Redesigning a minibinder against HycA

The target was the bacterial formate hydrogenlyase regulatory protein HycA.

Target sequence: MAVPEIIPIGYEPDYHTDTIGHWEGGQFLGSVVAAFPEGYTHTDDWPAHKRWYAVLHTFDTAGHHLNSRIERTGTDDNHRTAVDAAQERLKQWLDTLPGHRFDDIAIRPFRHEADDVLFGLVIETFEGTEHVELYPNNLGFYEPWDGLYDT

Starting minibinder: SIKMRFFLDKPDGIIEELTLEELLERIEEMKKTNEVTIYIDDKGKIIIRAKHLVKSIIFKYILYILVN

Predicted complex (target, then binder):
């Protein structure tokens, strides 16, 4: 009904939540994702402005945000290279999390601004109804809060 | 002259460029099975939101417009 304090996010190895789970210190939410910077006005050279990021957010066992690691690895000018570098960086960061495993998580909303991009799990309202959006991934979470999402 | 070009963006990082006519055709096609709303979000981005008329499915595009 209302947005819960803790938002379930389902592990889906073949979709958009393939790098989430738990480690000895709590939970994590990783992604390789693209974003345009805040305030961006679209241009013919848009591939130079579409940035790729390796992203790893960590949380305690109760779902409170602890830390975010975010690295810009390139742009769409060199799409394959940028994506490959982001994937490798994320793997390296995951290897630093003792005992990590991939599974469903449950975390609280949070915001993290970096590199002129909004990252986080943010409560939004559309036509009087609240939902939650993961930025910059643009994954939408809605009732019945079962960890599934729309893209 | 003023020329407008339209780009639809999805979370997977795929951007599709469309003419105005192609964009309007895409929207009309979506309306056959969805309630379509176009609005500006809190970040100033133009969102095309489609809510399926029968199923509990919502999807969105970010629309970028380039004006020359």
């Amino acid at each position: 009904m209302a947005v819960p304090e803790i938002i379930p996010i389902g592990y889906e190895p073949d979709y958009h939540t393939d790098t989430i789970g738990h480690w000895e210190g709590g939970q994590f939410l990783g992604s390789v994702v693209a974003a345009f910077p805040e305030g961006y006005t679209h241009t013919d050279d848009w591939p130079a402005h579409k940035r790729w990021y390796a992203v790893l957010h960590t949380f305690d066992t109760a779902g409170h945000h602890l830390n975010s690691r975010i690295e810009r690895t390139g742009t769409d000018d060199n799409h394959r290279t940028a994506v490959d570098a982001a994937q490798e960086r994320l793997k390296q960061w995951l290897d630093t999390l003792p005992g990590h495993r991939f599974d469903d998580i449950a975390i609280r909303p949070f915001r993290h601004e970096a590199d002129d991009v909004l990252f986080g799990l943010v409560i939004e309202t559309f036509e009087g109804t609240e939902h939650v959006e993961l930025y910059p991934n643009n994954l939408g979470f809605y009732e019945p809060w079962d960890g599934l999402y729309d893209t | 002259s003023i020329k407008m070009r339209f780009f639809l963006d999805k979370p997977d990082g795929i951007i599709e460029e469309l003419t105005l006519e192609e964009l309007l055709e895409r929207i009309e096609e979506m309306k056959k099975t969805n309630e379509v709303t176009i609005y500006i979000d809190d970040k100033g981005k133009i969102i095309i939101r489609a809510k399926h008329l029968v199923k509990s499915i919502i999807f969105k595009y970010i629309l970028y417009i380039l004006v020359n």

All structures and binding changes described here were predicted by a model, and none was measured in the lab.

Round 1. The first substitution, K51R, fell in the binder's fourth strand, where Lys51 had no stable contact with HycA. It was expected to hurt binding, and the model could no longer place the binder with confidence. Arginine kept the positive charge, and the contacts offered no explanation. The starting design remained the incumbent, the best design so far.

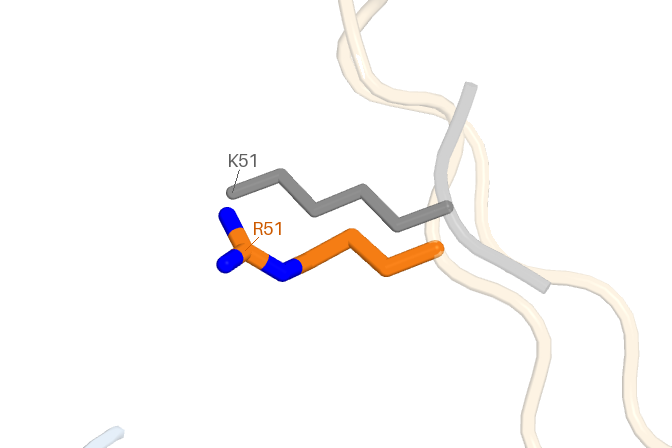
K51R, with no target residue near enough to draw; close-ups show old side chains in gray, new ones in orange and target residues in blue. Here and below, any dashes link polar atoms that lie close in one sampled model; the text goes by what most predictions agree on, which may be fewer bonds.

Round 2. K43I changed a binder loop lysine that rested against the target's Leu118 and lay near the like-charged Arg111. The calculation disfavored it, and no reliable pose emerged. Removing a repulsion was evidently not enough; perhaps the stiff, branched isoleucine fitted this loop less well than a long, flexible side chain.

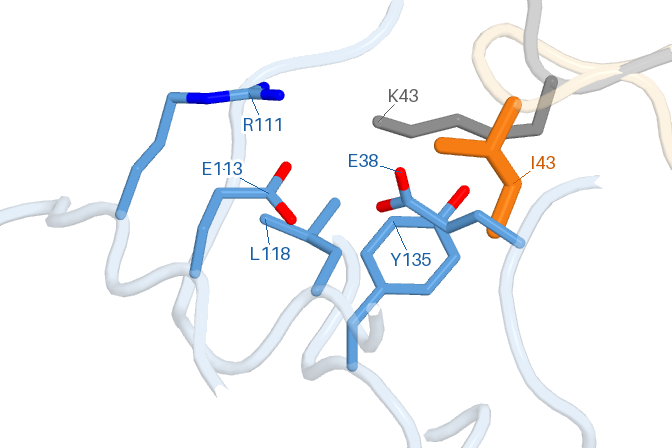
K43I near the target's Glu38, Arg111, Glu113, Leu118 and Tyr135.

Round 3. In T37I+I65Y, the binder's Thr37, on strand 3, had packed against the target's Phe126, while Ile65, on strand 5, had only grazed the target's His42. The pair was far inferior by the score, and its placement was uncertain. Both replacements added bulk, so crowding was plausible, but neither could be blamed individually.

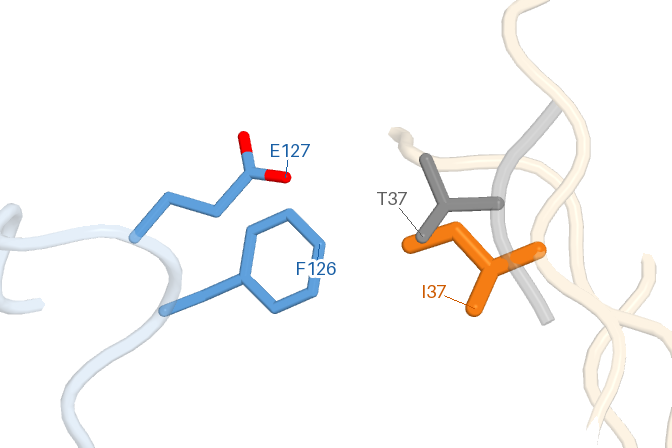
T37I, overlaid on the earlier pose, beside the target's Phe126 and Glu127.

Round 4. I57V+F59R altered two residues of the binder's fifth strand, which had lightly touched the target's Asp150 and Thr151, respectively. This variant was less likely to bind, by the model, and had no dependable pose. Exchanging an aromatic ring for a charge was the more drastic change chemically, though this round alone could not separate the two.

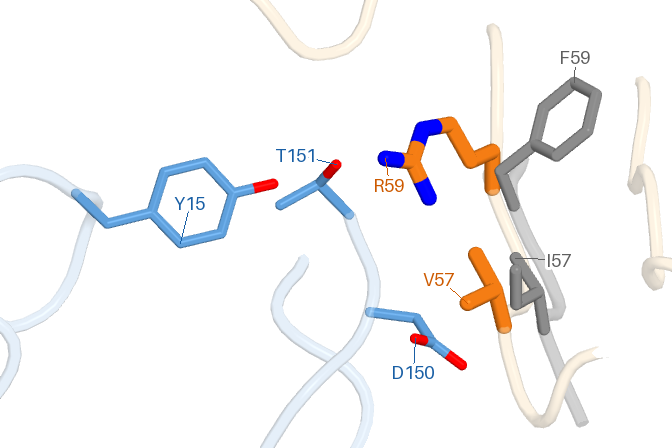
I57V+F59R with the target's Tyr15, Asp150 and Thr151.

Round 5. P11L replaced a binder loop proline that nestled against the target's Asn137, Asn138 and Thr151. It was computed to be strongly unfavorable, leaving the binder's position unresolved. Proline restricts the backbone, so the larger, more mobile leucine may have cost the loop the shape that suited this patch.

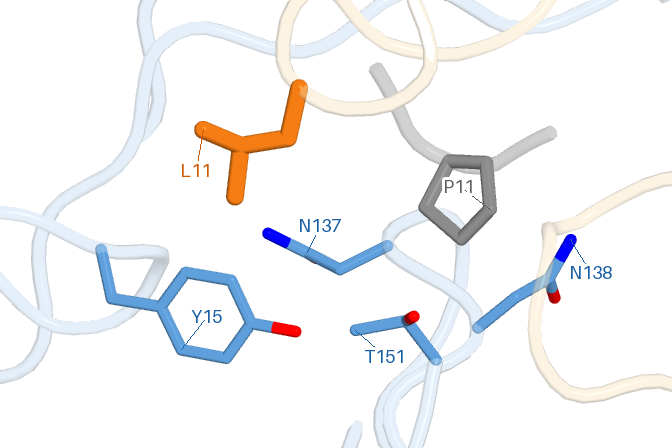
P11L, overlaid on the earlier pose, near the target's Tyr15, Asn137, Asn138 and Thr151.

Round 6. I15Y+I62L involved the binder's Ile15, which reached from strand 2 to the target's Phe36 and Trp46, and Ile62, which brushed the target's Asn138 from strand 5. Together they were expected to hurt badly, and the model settled on no convincing complex. Tyrosine may have been too large for the space beside those rings, although the leucine could also have contributed.

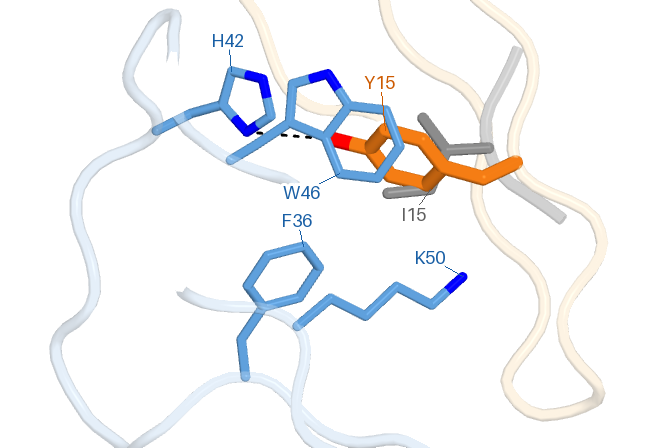
I15Y among the target's Phe36, His42, Trp46 and Lys50.

Round 7. R5L+I15M changed the binder's Arg5, on strand 1, which formed a salt bridge with the target's Asp44, along with the Ile15 that lay against Phe36 and Trp46. The variant was inferior by the score and could not be positioned reliably. Leucine cannot form a salt bridge, and methionine is more flexible than isoleucine and prefers strands less. Either difference might have mattered.

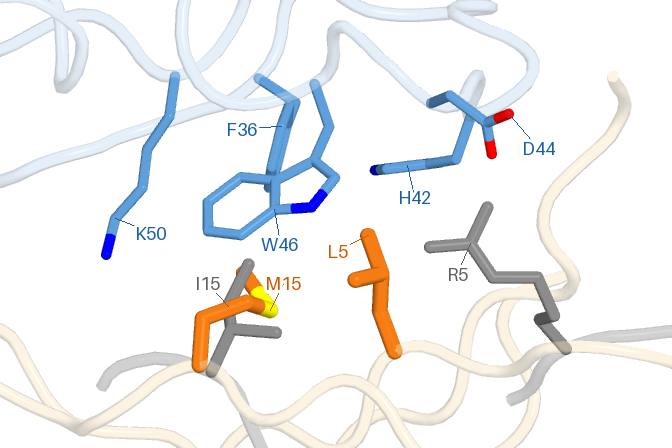
R5L+I15M with the target's Phe36, His42, Asp44, Trp46 and Lys50.

Round 8. K60R acted on strand 5, where the binder's Lys60 made a salt bridge to the target's Glu133 and a backbone-to-backbone hydrogen bond with Thr151. The calculation disfavored the substitution and gave no trustworthy pose. Since the charge was preserved, the site probably also cared about shape: arginine's broad, flat tip may not fit where lysine's small amine did.

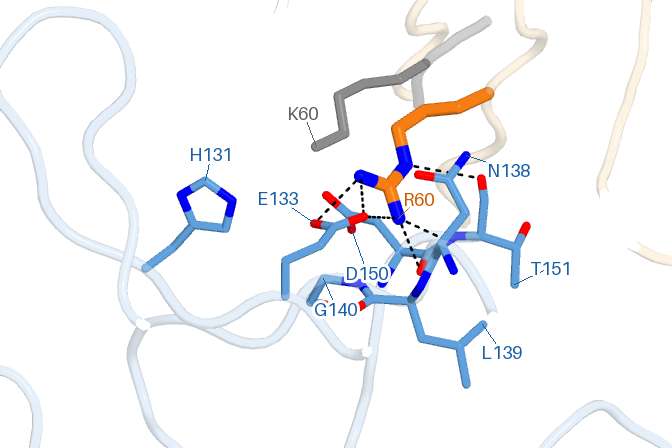
K60R near the target's His131, Glu133, Asn138, Asp150 and Thr151.

Round 9. Y64N replaced a tyrosine on the binder's fifth strand that packed against the target's Phe36, Tyr40 and His42. The result was much less likely to bind, by the model, with no well-defined complex. A short, polar asparagine presumably could not cover this cluster of rings as tyrosine had.

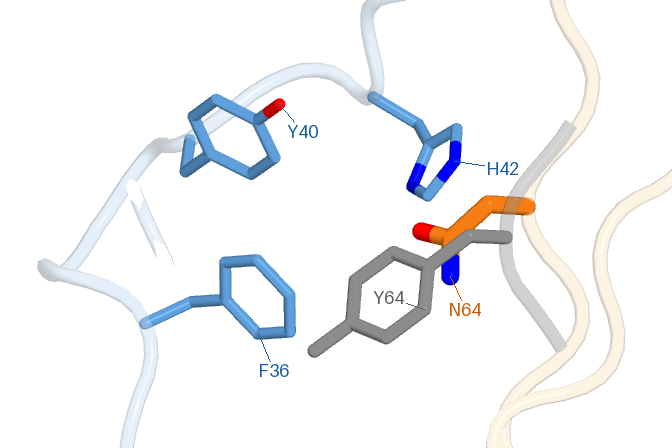
Y64N facing the target's Phe36, Tyr40 and His42.

Round 10. I57V, this time alone, trimmed one carbon from the strand 5 residue that skimmed the target's Asp150. It was computed to be strongly favorable and became the incumbent. Val57 still made only glancing contact with Asp150, and the differences appeared elsewhere. The binder's Lys43 gained a salt bridge to the target's Glu124 and packed on Tyr135, while the binder's Asp42 came close to that same, like-charged glutamate. The binder's Asp12 lost its hydrogen bond and packing with the target's His16. Valine may have let the strand settle differently, but local contacts did not explain so large a gain. The result also pointed to F59R as the liability in round 4.

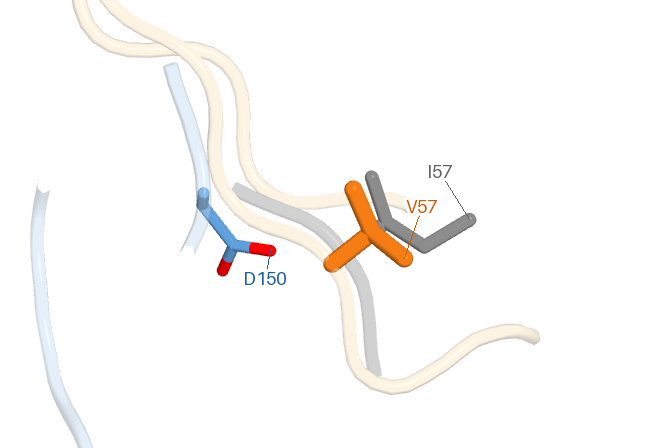
I57V beside the target's Asp150.

Round 11. F7R+G13Y was built on the new incumbent, whose Phe7, on strand 1, leaned on the target's His42 and whose Gly13, on strand 2, hydrogen-bonded through its backbone to the target's Lys50. The pair was heavily disfavored by the calculation, and no credible pose was found. A ring had become a charge and the smallest residue had become a bulky one, so either could have been responsible.

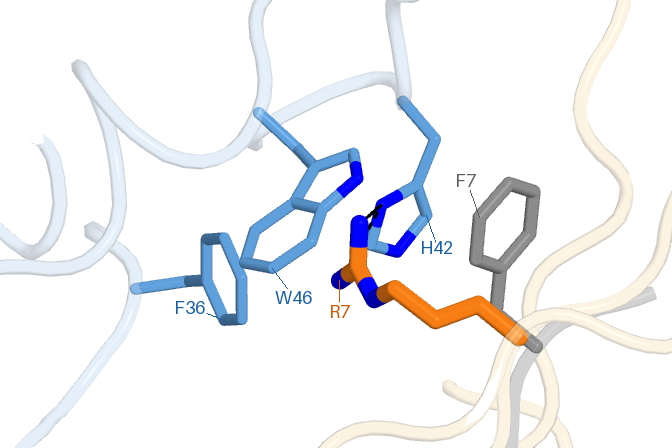
F7R near the target's Phe36, His42 and Trp46.

Round 12. D12N removed the charge from a binder loop aspartate that now made only marginal contact with the target's His16. It was far inferior by the score. The binder shifted, and Asn12 packed against the target's Val33 and Trp52 and hydrogen-bonded to the backbone of Ala34. Meanwhile, the binder's Lys43 lost its salt bridge to Glu124. The new local contacts seem to have come at the price of a poorer overall fit.

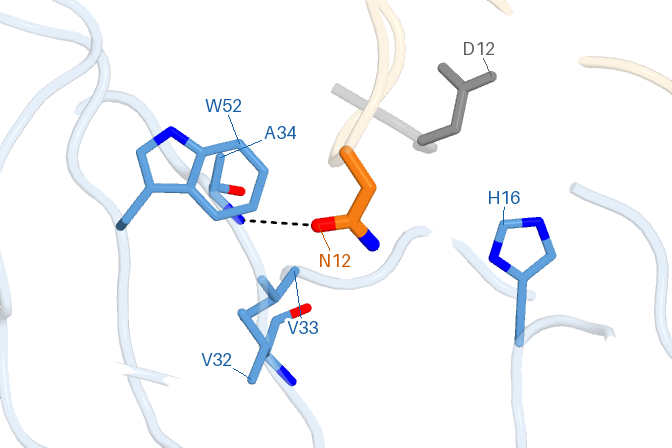
D12N with the target's His16, Val32, Val33, Ala34 and Trp52.

Round 13. F59V shrank the phenylalanine on the binder's fifth strand that just reached the target's Thr151. The substitution was expected to hurt severely, and the binding mode became uncertain. So light a contact could hardly account for this. Valine suits strands well, which suggested that the missing ring, rather than backbone preference, was the problem.

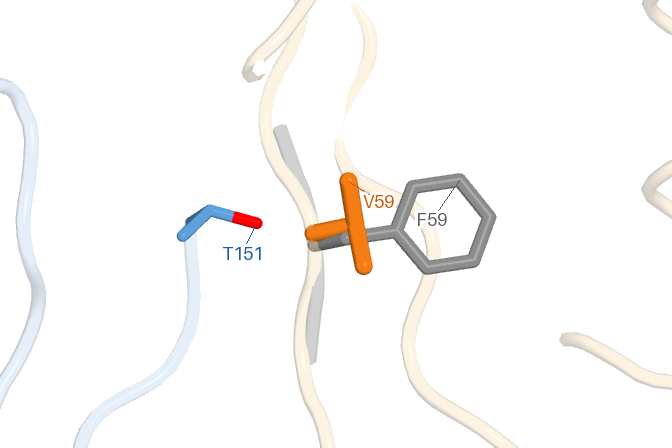
F59V next to the target's Thr151.

Round 14. K43M+R49Y changed the binder's loop residue Lys43, which paired with the target's Glu124 and lay on Tyr135, and its strand 4 residue Arg49, which packed on the target's Phe126. By the score, the variant was about level with the incumbent, which was retained. In a shifted pose, Met43 scarcely touched the target's Gly39, while Tyr49 met both Phe126 and His131. The binder's Asp9 and Ile15 engaged the target's Lys50, and its Lys51 reached Tyr142. In exchange, the binder's Pro11 left Asn138 and its Ile58 lost a backbone hydrogen bond to Asp150. Gains and losses apparently canceled, and a charge at position 43 was dispensable, at least alongside Tyr49.

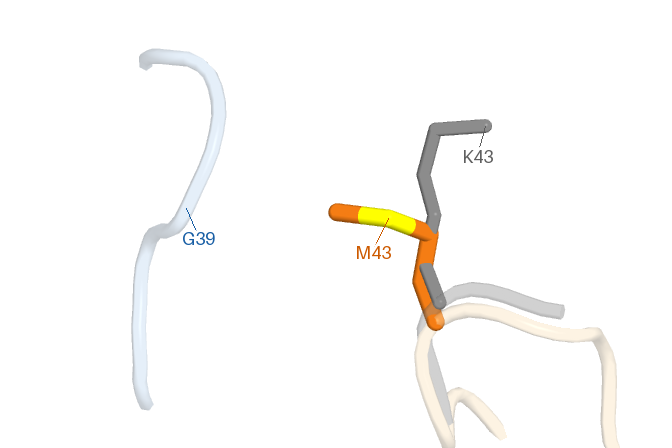
K43M near the target's Gly39, with the old binder overlaid on the new pose.

Round 15. I15N put a polar amide in place of the binder isoleucine that sat against the target's Phe36 and Trp46. It was computed to be highly unfavorable, with no clear placement on HycA. Asparagine probably could not supply the greasy surface those rings needed. With the earlier tyrosine and methionine variants, both confounded by a second substitution, this suggested a preference for a compact, branched hydrophobic residue.

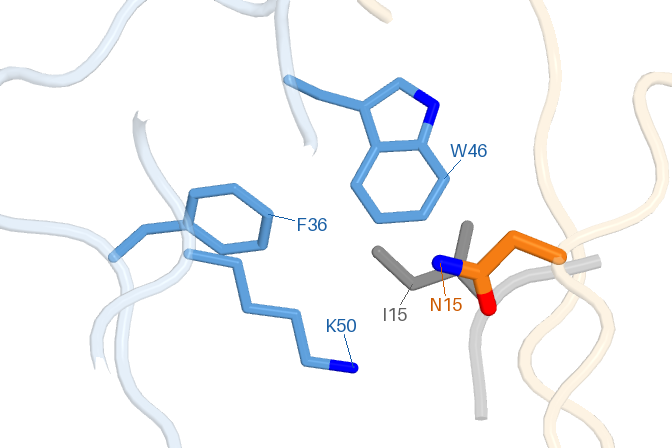
I15N, overlaid on the earlier pose, near the target's Phe36, Trp46 and Lys50.

Round 16. G13S added a small side chain at the binder's Gly13, whose backbone hydrogen-bonded to the target's Lys50. The model rated this variant far less likely to bind and could not dock it confidently. Serine retains the same backbone groups, so the position may need glycine's conformational freedom or its lack of bulk. That would also fit the G13Y variant in round 11.

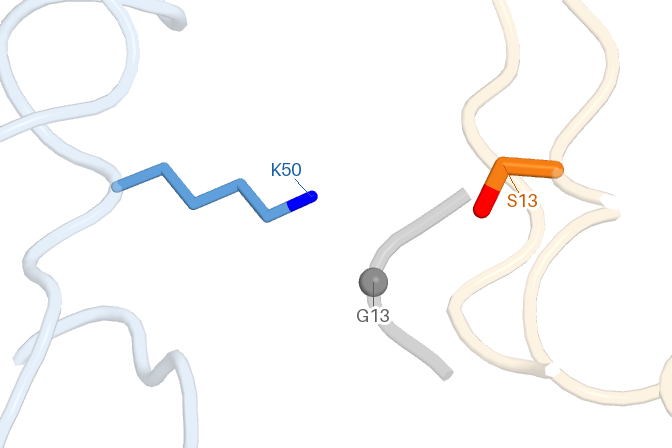
G13S, overlaid on the earlier pose, beside the target's Lys50.

Round 17. F59L exchanged the binder's Phe59, in faint contact with the target's Thr151, for another large hydrophobic residue. The calculation strongly disfavored it and produced no firm pose. Arginine, valine and leucine had now all appeared here in poorer designs. The aromatic ring itself seemed to matter, although the incumbent's contacts did not reveal why.

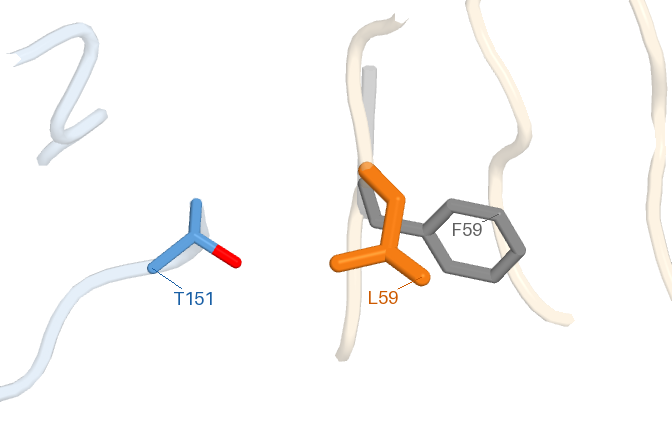
F59L next to the target's Thr151.

Round 18. F7D placed an acid on strand 1, where the binder's Phe7 packed against the target's His42. It was expected to hurt greatly, and the complex was again poorly defined. Aspartate offers little nonpolar surface and is costly to shield from water. Together with the arginine variant in round 11, it suggested that this site preferred a ring to a charge of either sign.

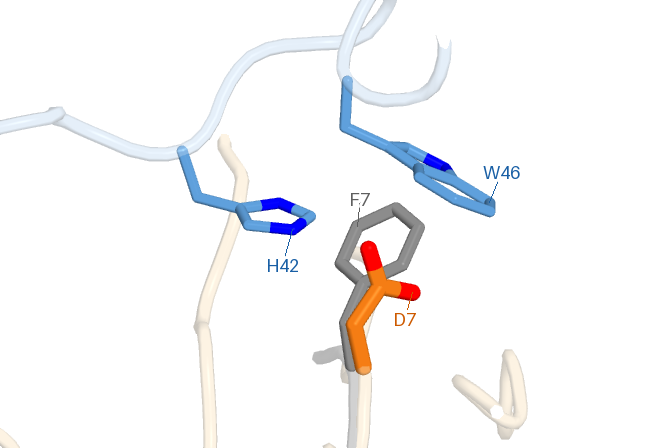
F7D near the target's His42 and Trp46.

Round 19. H52N+S56G changed the binder's His52, a strand 4 residue with no lasting target contact, and Ser56, a loop residue that grazed the target's Asp150. The pair was superior by the score and became the incumbent. The pose moved, with Asn52 making a backbone hydrogen bond to the target's Tyr142 and packing on Thr151, and Gly56 bonding to Tyr142 backbone to backbone. The binder's Asp9 gained a salt bridge to the target's Lys50, which Ile15 also touched. The binder's Lys43 traded Glu124 for Glu38, its Asp42 no longer faced Glu124, and its Pro11 left Asn138. Both new residues suit tight turns and may have helped the backbone approach Tyr142, but neither was tested alone.

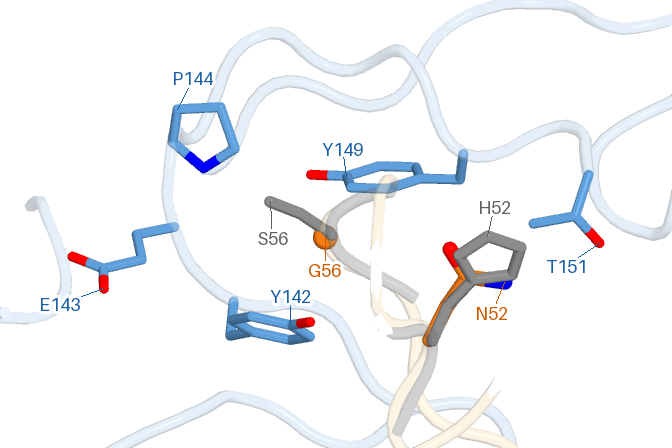
H52N+S56G near the target's Tyr142, Glu143, Pro144, Tyr149 and Thr151, with the old binder overlaid on the new pose.

The best design overall carried H52N+S56G+I57V. It was far superior to the start by the score, and its interface was predicted with confidence.

Final minibinder: SIKMRFFLDKPDGIIEELTLEELLERIEEMKKTNEVTIYIDDKGKIIIRAKNLVKGVIFKYILYILVN

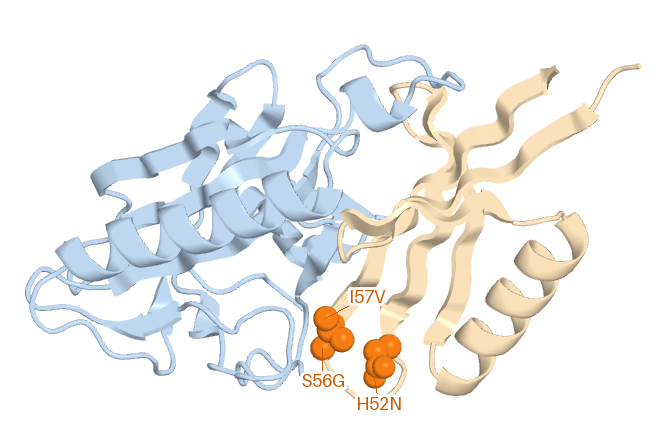
The final complex, with HycA in pale blue, the binder in pale orange and the side chains that differ from the start as orange spheres.

The predictions favor a binder that lays its backbone along HycA's residues 138 to 142. In the final model, the binder's Gly56, Ile58 and Lys60 made backbone-to-backbone hydrogen bonds with the target's Tyr142, Gly140 and Asn138, respectively. Between them, Val57 packed on the target's Leu139 and Tyr149, and Phe59 on Tyr15, His16 and Leu139, which may explain the value of that ring. The favored combination here is asparagine at 52, glycine at 56, valine at 57 and phenylalanine at 59.

They also favor covering the target's aromatic patch of Phe36, Tyr40, His42 and Trp46 with rings at binder positions 7 and 64 and isoleucine at 15. Nearby, the binder's Leu66 packed on the target's His42, Thr43 and Asp44. On another patch, the binder's Thr37, Tyr39 and Arg49 met the target's Phe126.

Complementary charges completed the modeled interface, pairing the binder's Arg5 with the target's Asp44, Asp9 with Lys50, Lys43 with Glu38 and Lys60 with Glu133. Position 43 changed partners readily, whereas position 60 preferred lysine even to arginine.

The calculations argue against small polar or charged residues on the aromatic patch, a side chain at binder position 13, or loss of the ring at 59. They also favor keeping the binder's Pro11, Asp12 and Lys51, all of which seemed to matter even when, as with the last two, they made little or no contact.